Designing a nanobody against ribosomal protein bS16

The target is bS16, a protein of the small ribosomal subunit, from Acidimicrobiales.

Target sequence: MSVKLRLVRMGKKKRPTYRVIAADARSPRDGRFIEVLGTYNPVTKVVVEADGTGPSSPADIKIDSEKALKWLRQGAQPTERVRKLLEISGTWDQFKGGSN

The site spans strands, loops and a helix, offering hydrophobic side chains, exposed backbone and positive charges.

Starting nanobody: EVQLVESGGGLVQPGGSLRLSCAASGFNIKNYFMSWVRQAPGKGLEWIGRILDPEMIHYNPSLQSLVTISRDNSKNTLYLQMNSLRAEDTATYYCARFSFSKGGKNYWGQGTTVTVSS

A model of the two together, with the target as the first chain:
């Protein structure tokens, strides 16, 4: 079985949210999936501390790294966009054996 | 080392347009979410939007009709186009590379100031 890690767009046209899923590579883009690995919510507001500390991230990326690593180690292929999210979240570095 | 330098700010009349630039060095902007944020005098930071690639650009819904984010990867430069500017758009505008990991490093430019004055 060939597994892809891909994004599924959710939410409204002007307020999209996304899920990162594992799915059979033969499944349609909007078809069945095996498991949800995380979420990406692109719309947030940023709060800045008064003393010049940088603001927190303006987006919410939540990756279940244990689930994602399980699929990656079994040879699942992320789309380019999922790979970028895995890199940004730090999961990709864990897959490659760490950030050192 | 990571550096972000904003430019293009200045005085603009109400109804006018302005394009801000953010020159990045020390990394390739094509590999990161890049964001624009602004801070009006006496206010908190307001997120404007972000770009990962031309098909993944997301905006603050309250600003979406007024702004367009783009980039030129060959120049390693991020842009913010603003149209139909009003006095309430007076702010310091920053580009940023935010970490999405808790405790991760965020990188900011020094900001460029836009003043919309009648």

The structures and effects on binding described here all come from computation rather than measurement. Residues are numbered sequentially along each chain, not by an antibody scheme. Every mutation is in the binder, and each variant is made from and compared with the best design so far, the incumbent.

What happens with H58->N and N106->D? In CDR2, H58 hydrogen-bonds to target Y18 and lies against it and P42; in CDR3, N106 grazes target G54, P55 and S56.

Prediction: Predicted affinity falls, and the variant finds no reliable binding position. Asparagine can form hydrogen bonds but lacks histidine's ring, so lost packing may matter, although either mutation could be responsible.

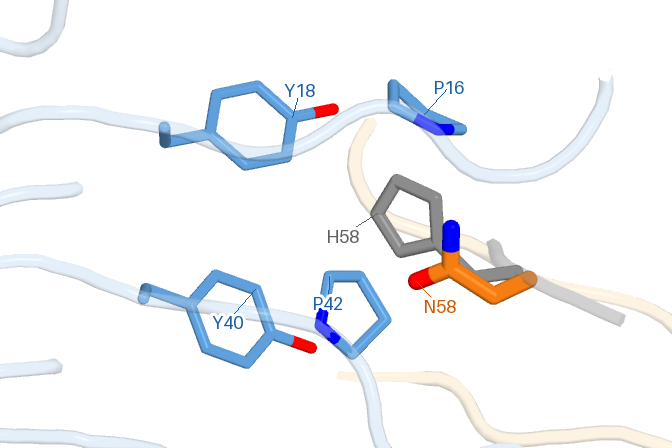
H58->N beside target P16, Y18, Y40 and P42, with the old side chain gray, the new one orange and target residues blue. Here and below, any dashes link polar atoms that lie close in one sampled model; the description keeps to bonds found in a majority of the models.

How do D53->K and S99->Y fare? D53 in CDR2 forms a salt bridge with target R81, while S99 in CDR3 just reaches target S57.

Prediction: The pair lowers predicted affinity and leaves the docking uncertain. Lysine would replace attraction to R81 with repulsion, and the bulky tyrosine may add a cost of its own.

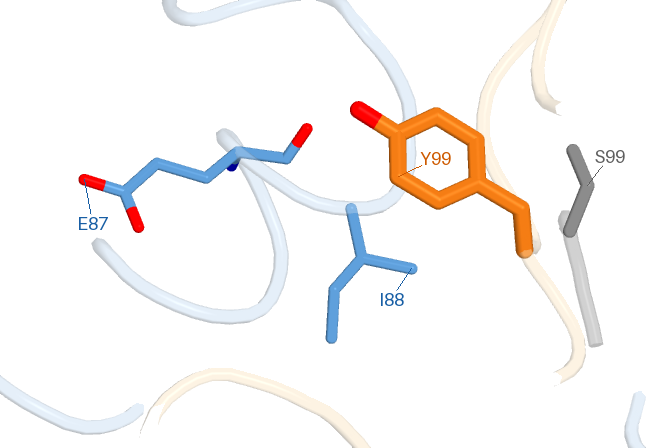
S99->Y, overlaid on the incumbent's pose, near target E87 and I88.

What about S35->K with L52->F? S35 in CDR1 has no lasting target contact, and L52 in CDR2 rests against target K84.

Prediction: Modelled affinity falls, with no dependable arrangement of the complex. Both side chains grow, so crowding is possible, but no contacts are available to show it.

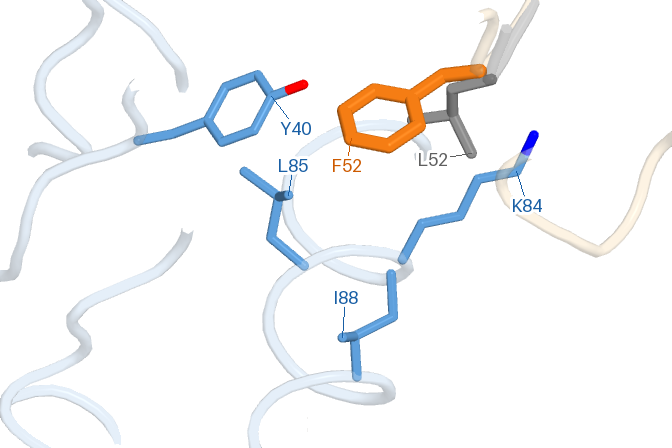
L52->F among target Y40, K84, L85 and I88.

What follows from S35->I and F98->V? S35 makes no steady contact, whereas F98 in CDR3 lies along the target loop at P55, S57 and P58.

Prediction: Computed affinity falls, and the binder cannot be placed with confidence. Valine may be too short to cover the loop as the ring does, though its effect cannot be separated from the isoleucine's.

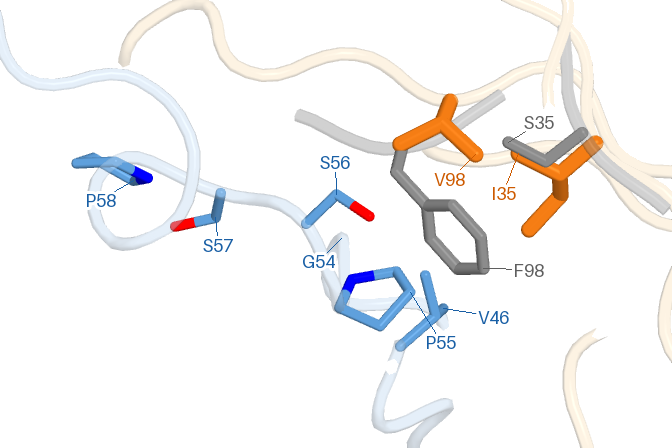
F98->V and S35->I with target V46 and G54 through P58.

What does F33->Y do alone? This CDR1 ring nestles among target Y40, I61, L85 and I88.

Prediction: One added hydroxyl makes predicted affinity fall, and no convincing pose emerges. The largely hydrophobic patch probably lacks either the room or a hydrogen-bond partner for a buried polar group.

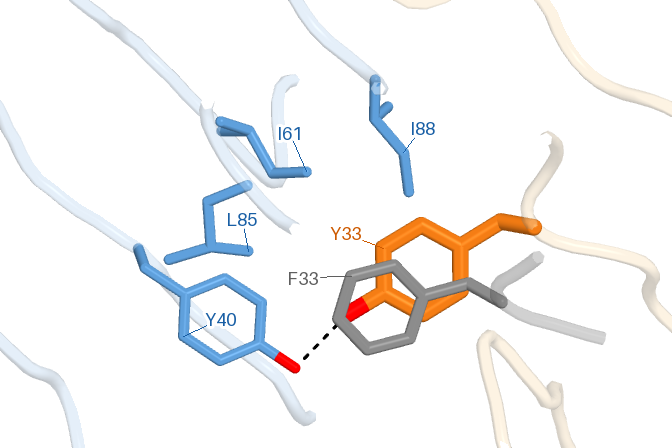
F33->Y among target Y40, I61, L85 and I88.

How does the design respond to M56->L and F100->Y? M56 in CDR2 touches target Y40 and R81, and F100 in CDR3 covers target A59, I61 and I88.

Prediction: There is a fall in predicted affinity, and the binding geometry is unresolved. Tyrosine's hydroxyl may suit its nonpolar surroundings poorly, but this pair does not isolate it.

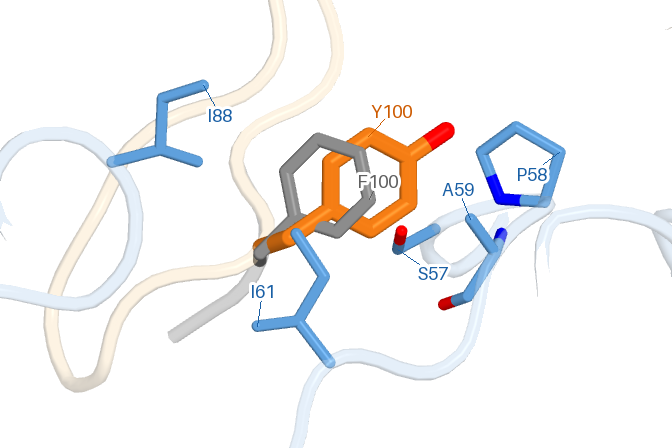
F100->Y, overlaid on the incumbent's pose, with target S57, P58, A59, I61 and I88.

What is the effect of D53->N, at the aspartate that pairs with target R81?

Prediction: Predicted affinity falls, without a trustworthy pose. Asparagine keeps roughly the same shape but drops the charge, suggesting that the charge itself matters. The earlier lysine variant fits that reading.

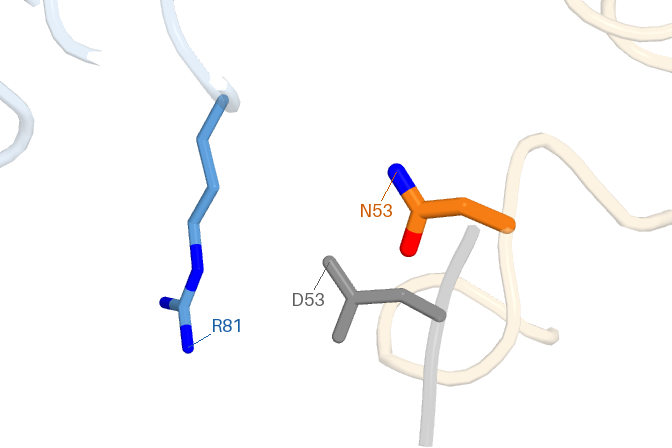
D53->N beside target R81.

What comes of S99->G and F100->G? S99 brushes target S57, and F100 sits against target A59, I61 and I88.

Prediction: Predicted affinity holds about level, and the incumbent stays. G99 grazes target I88, the backbones of G100 and S101 hydrogen-bond to the backbone of I88, and binder F98 gains contact with target S56. A more flexible loop seems to recover through backbone bonds what it loses with the ring.

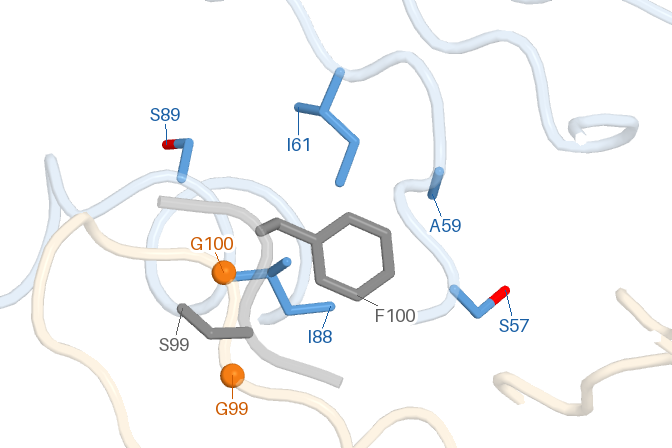
F100->G and S99->G with target S57, A59, I61, I88 and S89.

What happens with K30->D? This CDR1 lysine makes only glancing contact with K84 on the target helix.

Prediction: Predicted affinity rises, making this variant the incumbent. D30 forms a salt bridge and a backbone hydrogen bond with K84, while binder F100 gains contact with target S57. Turning neighboring like charges into an attractive pair is the likely benefit.

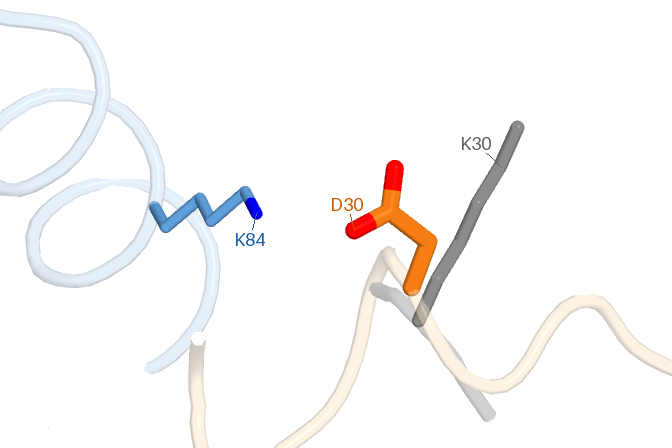
K30->D beside target K84.

How do E55->Y and N106->A fare? E55 in CDR2 has a salt bridge to target R81, and N106 now hydrogen-bonds to the backbone of target G54.

Prediction: Together they lower predicted affinity. Y55 only skims R81, A106 only skims target P55, and binder P61 loses contact with target V43. Two polar interactions vanish with little in return, and either loss could explain the result.

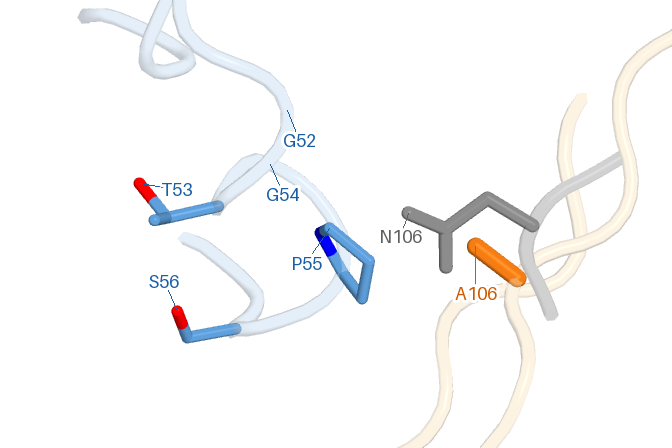
N106->A beside target G52, T53, G54, P55 and S56.

What about H58->K with S101->L? H58 contacts target P16, Y18 and P42 and hydrogen-bonds to Y18; S101 in CDR3 lightly touches target I88.

Prediction: Modelled affinity falls sharply, and no reliable complex results. A flexible, charged lysine probably cannot reproduce the histidine ring's fit. Both replacements of H58 fare poorly, though each comes with a second mutation.

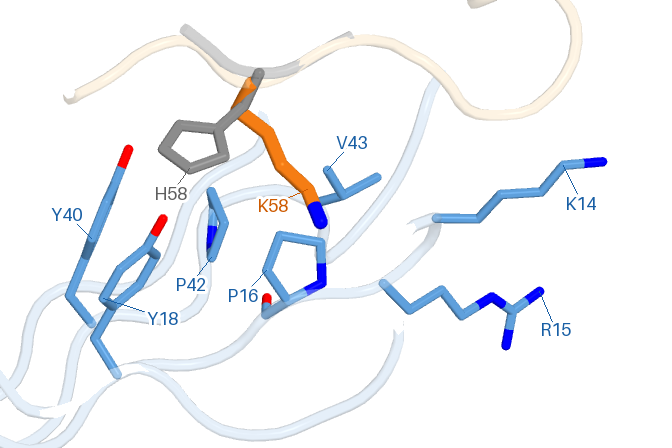
H58->K, overlaid on the incumbent's pose, near target P16, Y18, Y40 and P42.

What follows from M56->L and S101->I? M56 lies against target L7, Y40 and R81, while S101 scarcely reaches target I88.

Prediction: Computed affinity rises, and both mutations enter the incumbent. L56 keeps methionine's partners and adds target Y18; I101 settles against target S89 and G90. Better packing at either position may contribute. Leucine's acceptance here also points toward F100->Y as the earlier problem, although the surrounding design differs.

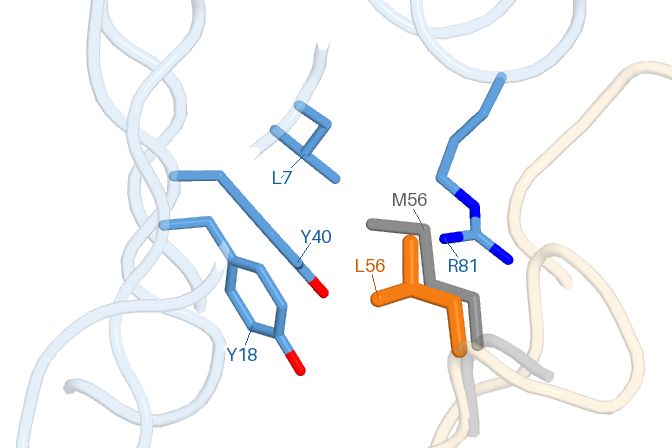
M56->L among target L7, Y18, Y40 and R81.

What do R50->S and S99->P do? R50 in CDR2 hydrogen-bonds to target Y40 and S57 and to the backbone of P42 and P58, and it touches A59. S99 skirts target G54, P55 and S56.

Prediction: A large fall in predicted affinity comes with an uncertain pose. Serine is presumably too short to span arginine's network of bonds, and proline may also restrict the shape of CDR3.

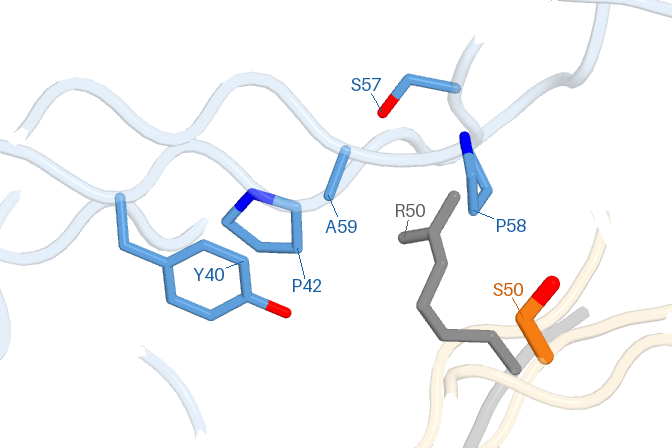
R50->S with target Y40, P42, S57, P58 and A59.

How does the design respond to S99->I and I101->V? S99 has faint contact with target G54, P55 and S56, and I101 rests on target S89 and G90.

Prediction: Predicted affinity falls steeply, and the binder's placement is unclear. Valine may give up packing, while isoleucine may crowd the loop. Of the replacements at position 99, only glycine appears in a variant that holds level, hinting at a need for smallness or flexibility, but none is tested alone.

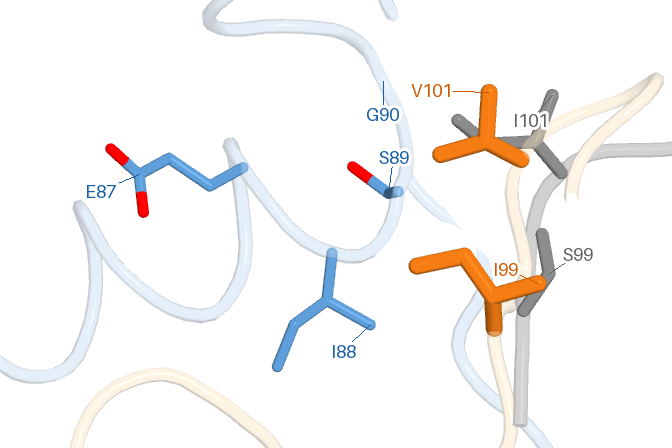
I101->V and S99->I near target E87, I88, S89 and G90.

What comes of I57->L and N106->D? I57 in CDR2 has no regular target contact; N106 hydrogen-bonds to target S56 and the backbone of G54.

Prediction: With a rise in predicted affinity, this becomes the incumbent. L57 still has no steady partner, and D106 keeps only the bond to S56. Binder E55 gains packing against target R81, while binder L45 loses it against target A50. These contacts do not clearly explain the gain, but the result casts suspicion on H58->N in the first variant.

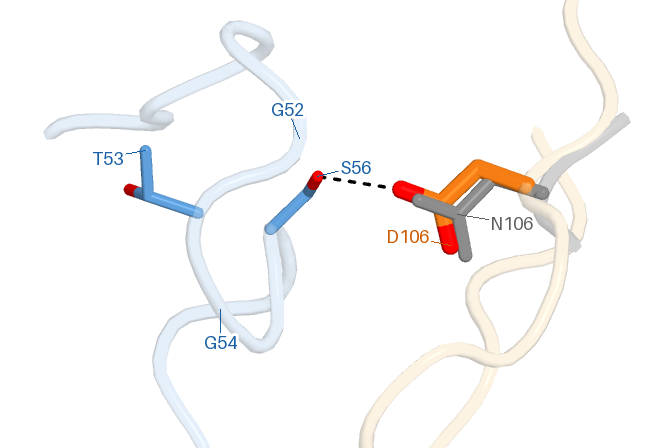
N106->D beside target G52, T53, G54 and S56.

What happens with D30->Y and F98->T? D30 holds target K84 by a salt bridge and a backbone hydrogen bond, and F98 now lies against target V48, S56 and S57.

Prediction: Computed affinity falls a long way, and the pose shifts. Y30 keeps the backbone bond, leans on K84 and hydrogen-bonds to target E80, but the salt bridge is gone and T98 has no steady contact. Binder framework residues L45 and W47 lose their backbone bonds to target V48 and V46, and binder V37 leaves V48. New contacts with target I61 and P55 apparently do not compensate. The F98 ring may help hold the target loop against the framework, which also fits the earlier valine variant.

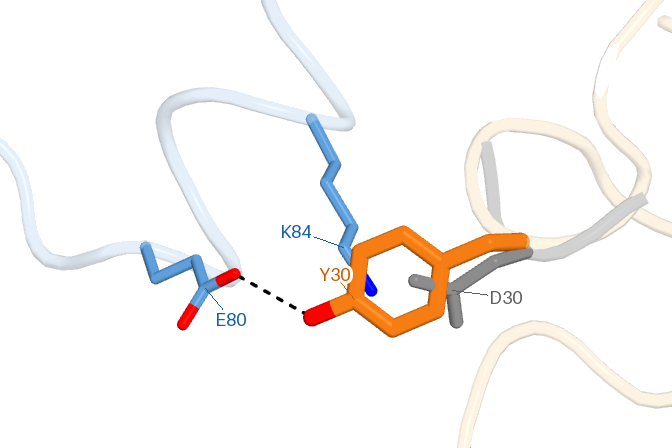
D30->Y beside target E80 and K84.

How do Y59->L and I101->N fare? Y59 in CDR2 grazes target V43, while I101 covers target S89 and G90.

Prediction: Predicted affinity falls. Neither new residue keeps a steady contact. Asparagine is close to isoleucine in size but polar, so lost nonpolar packing is a plausible cause, though removing the tyrosine may also count.

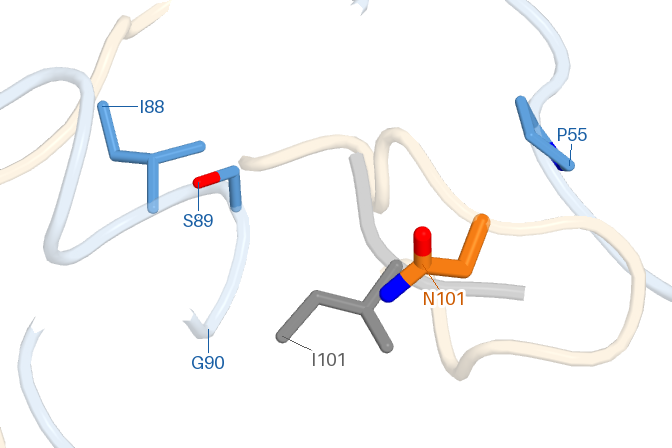
I101->N with target P55, I88, S89 and G90.

What does L56->W do, where leucine fits among target L7, Y18, Y40 and R81?

Prediction: Modelled affinity falls. W56 retains those partners, reaches target L85 and hydrogen-bonds to Y18. However, binder R50 loses its bond to target Y40, and binder E55 loses both packing and its salt bridge with target R81. The large ring seems to win contacts at its neighbors' expense.

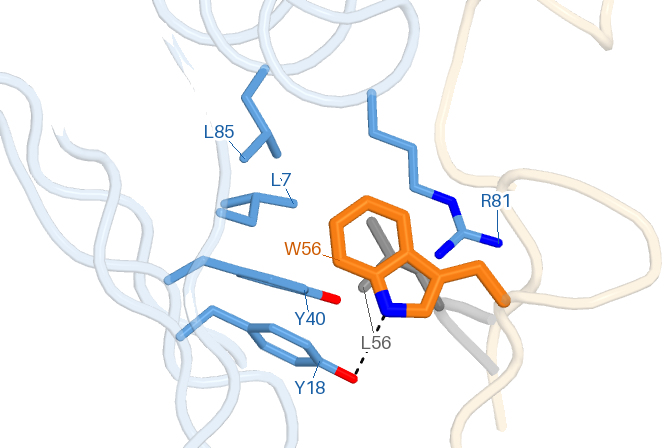
L56->W among target L7, Y18, Y40, R81 and L85.

What about M34->I in CDR1 with P54->E in CDR2? Neither original residue has a steady target contact.

Prediction: Predicted affinity rises, and the variant becomes the incumbent. Neither new residue engages the target directly. Binder R71 no longer sits close to the like charge of target K84, but binder R50 loses its bond to target S57 and binder E55 its salt bridge to target R81. The contacts leave the gain unexplained; altered loop shape or longer-range attraction to the positive helix is possible.

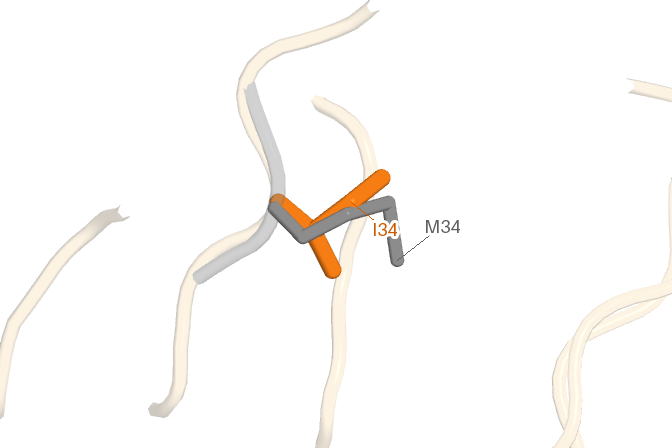
M34->I, with no target residue close enough to be drawn.

This last incumbent is the best design overall, with a confidently modelled interface and predicted affinity far above the start. It carries K30->D, M34->I, P54->E, M56->L, I57->L, S101->I and N106->D.

Final sequence: EVQLVESGGGLVQPGGSLRLSCAASGFNIDNYFISWVRQAPGKGLEWIGRILDEELLHYNPSLQSLVTISRDNSKNTLYLQMNSLRAEDTATYYCARFSFIKGGKDYWGQGTTVTVSS

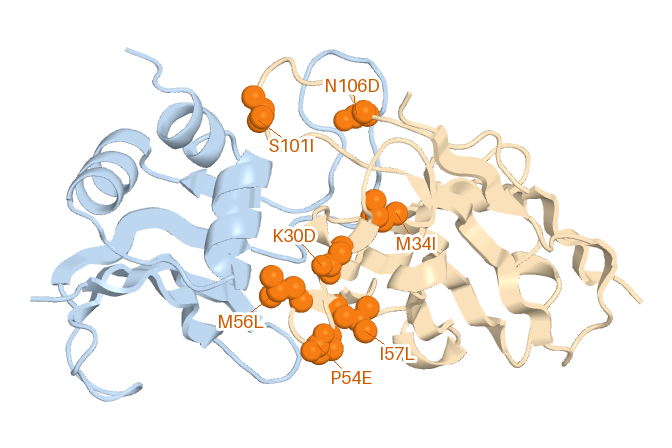
The final complex, with the target pale blue, the binder pale orange and side chains that differ from the start as orange spheres.

What does this target want from a binder? The predictions favor negative charges facing its helix, with binder D30 at target K84 and binder D53 at target R81. They favor nonpolar side chains of fitting size: F33 against target Y40, L85 and I88, L56 beside target L7 and Y18, and I101 on target S89 and G90. Binder R50 and H58 supply hydrogen bonds to target Y40 and Y18. Along the target's long loop, the favored design keeps an aromatic F98, a hydrogen bond from D106, and backbone pairing through framework L45 and W47. F100 adds packing, though glycines at both 99 and 100 do about as well.

The clearest predicted costs, each from a single mutation, are a hydroxyl on the ring at binder position 33, loss of the charge at 53, and tryptophan at 56. Paired mutations also argue, less directly, against replacing R50, H58 or F98 and against bulky or rigid residues at 99.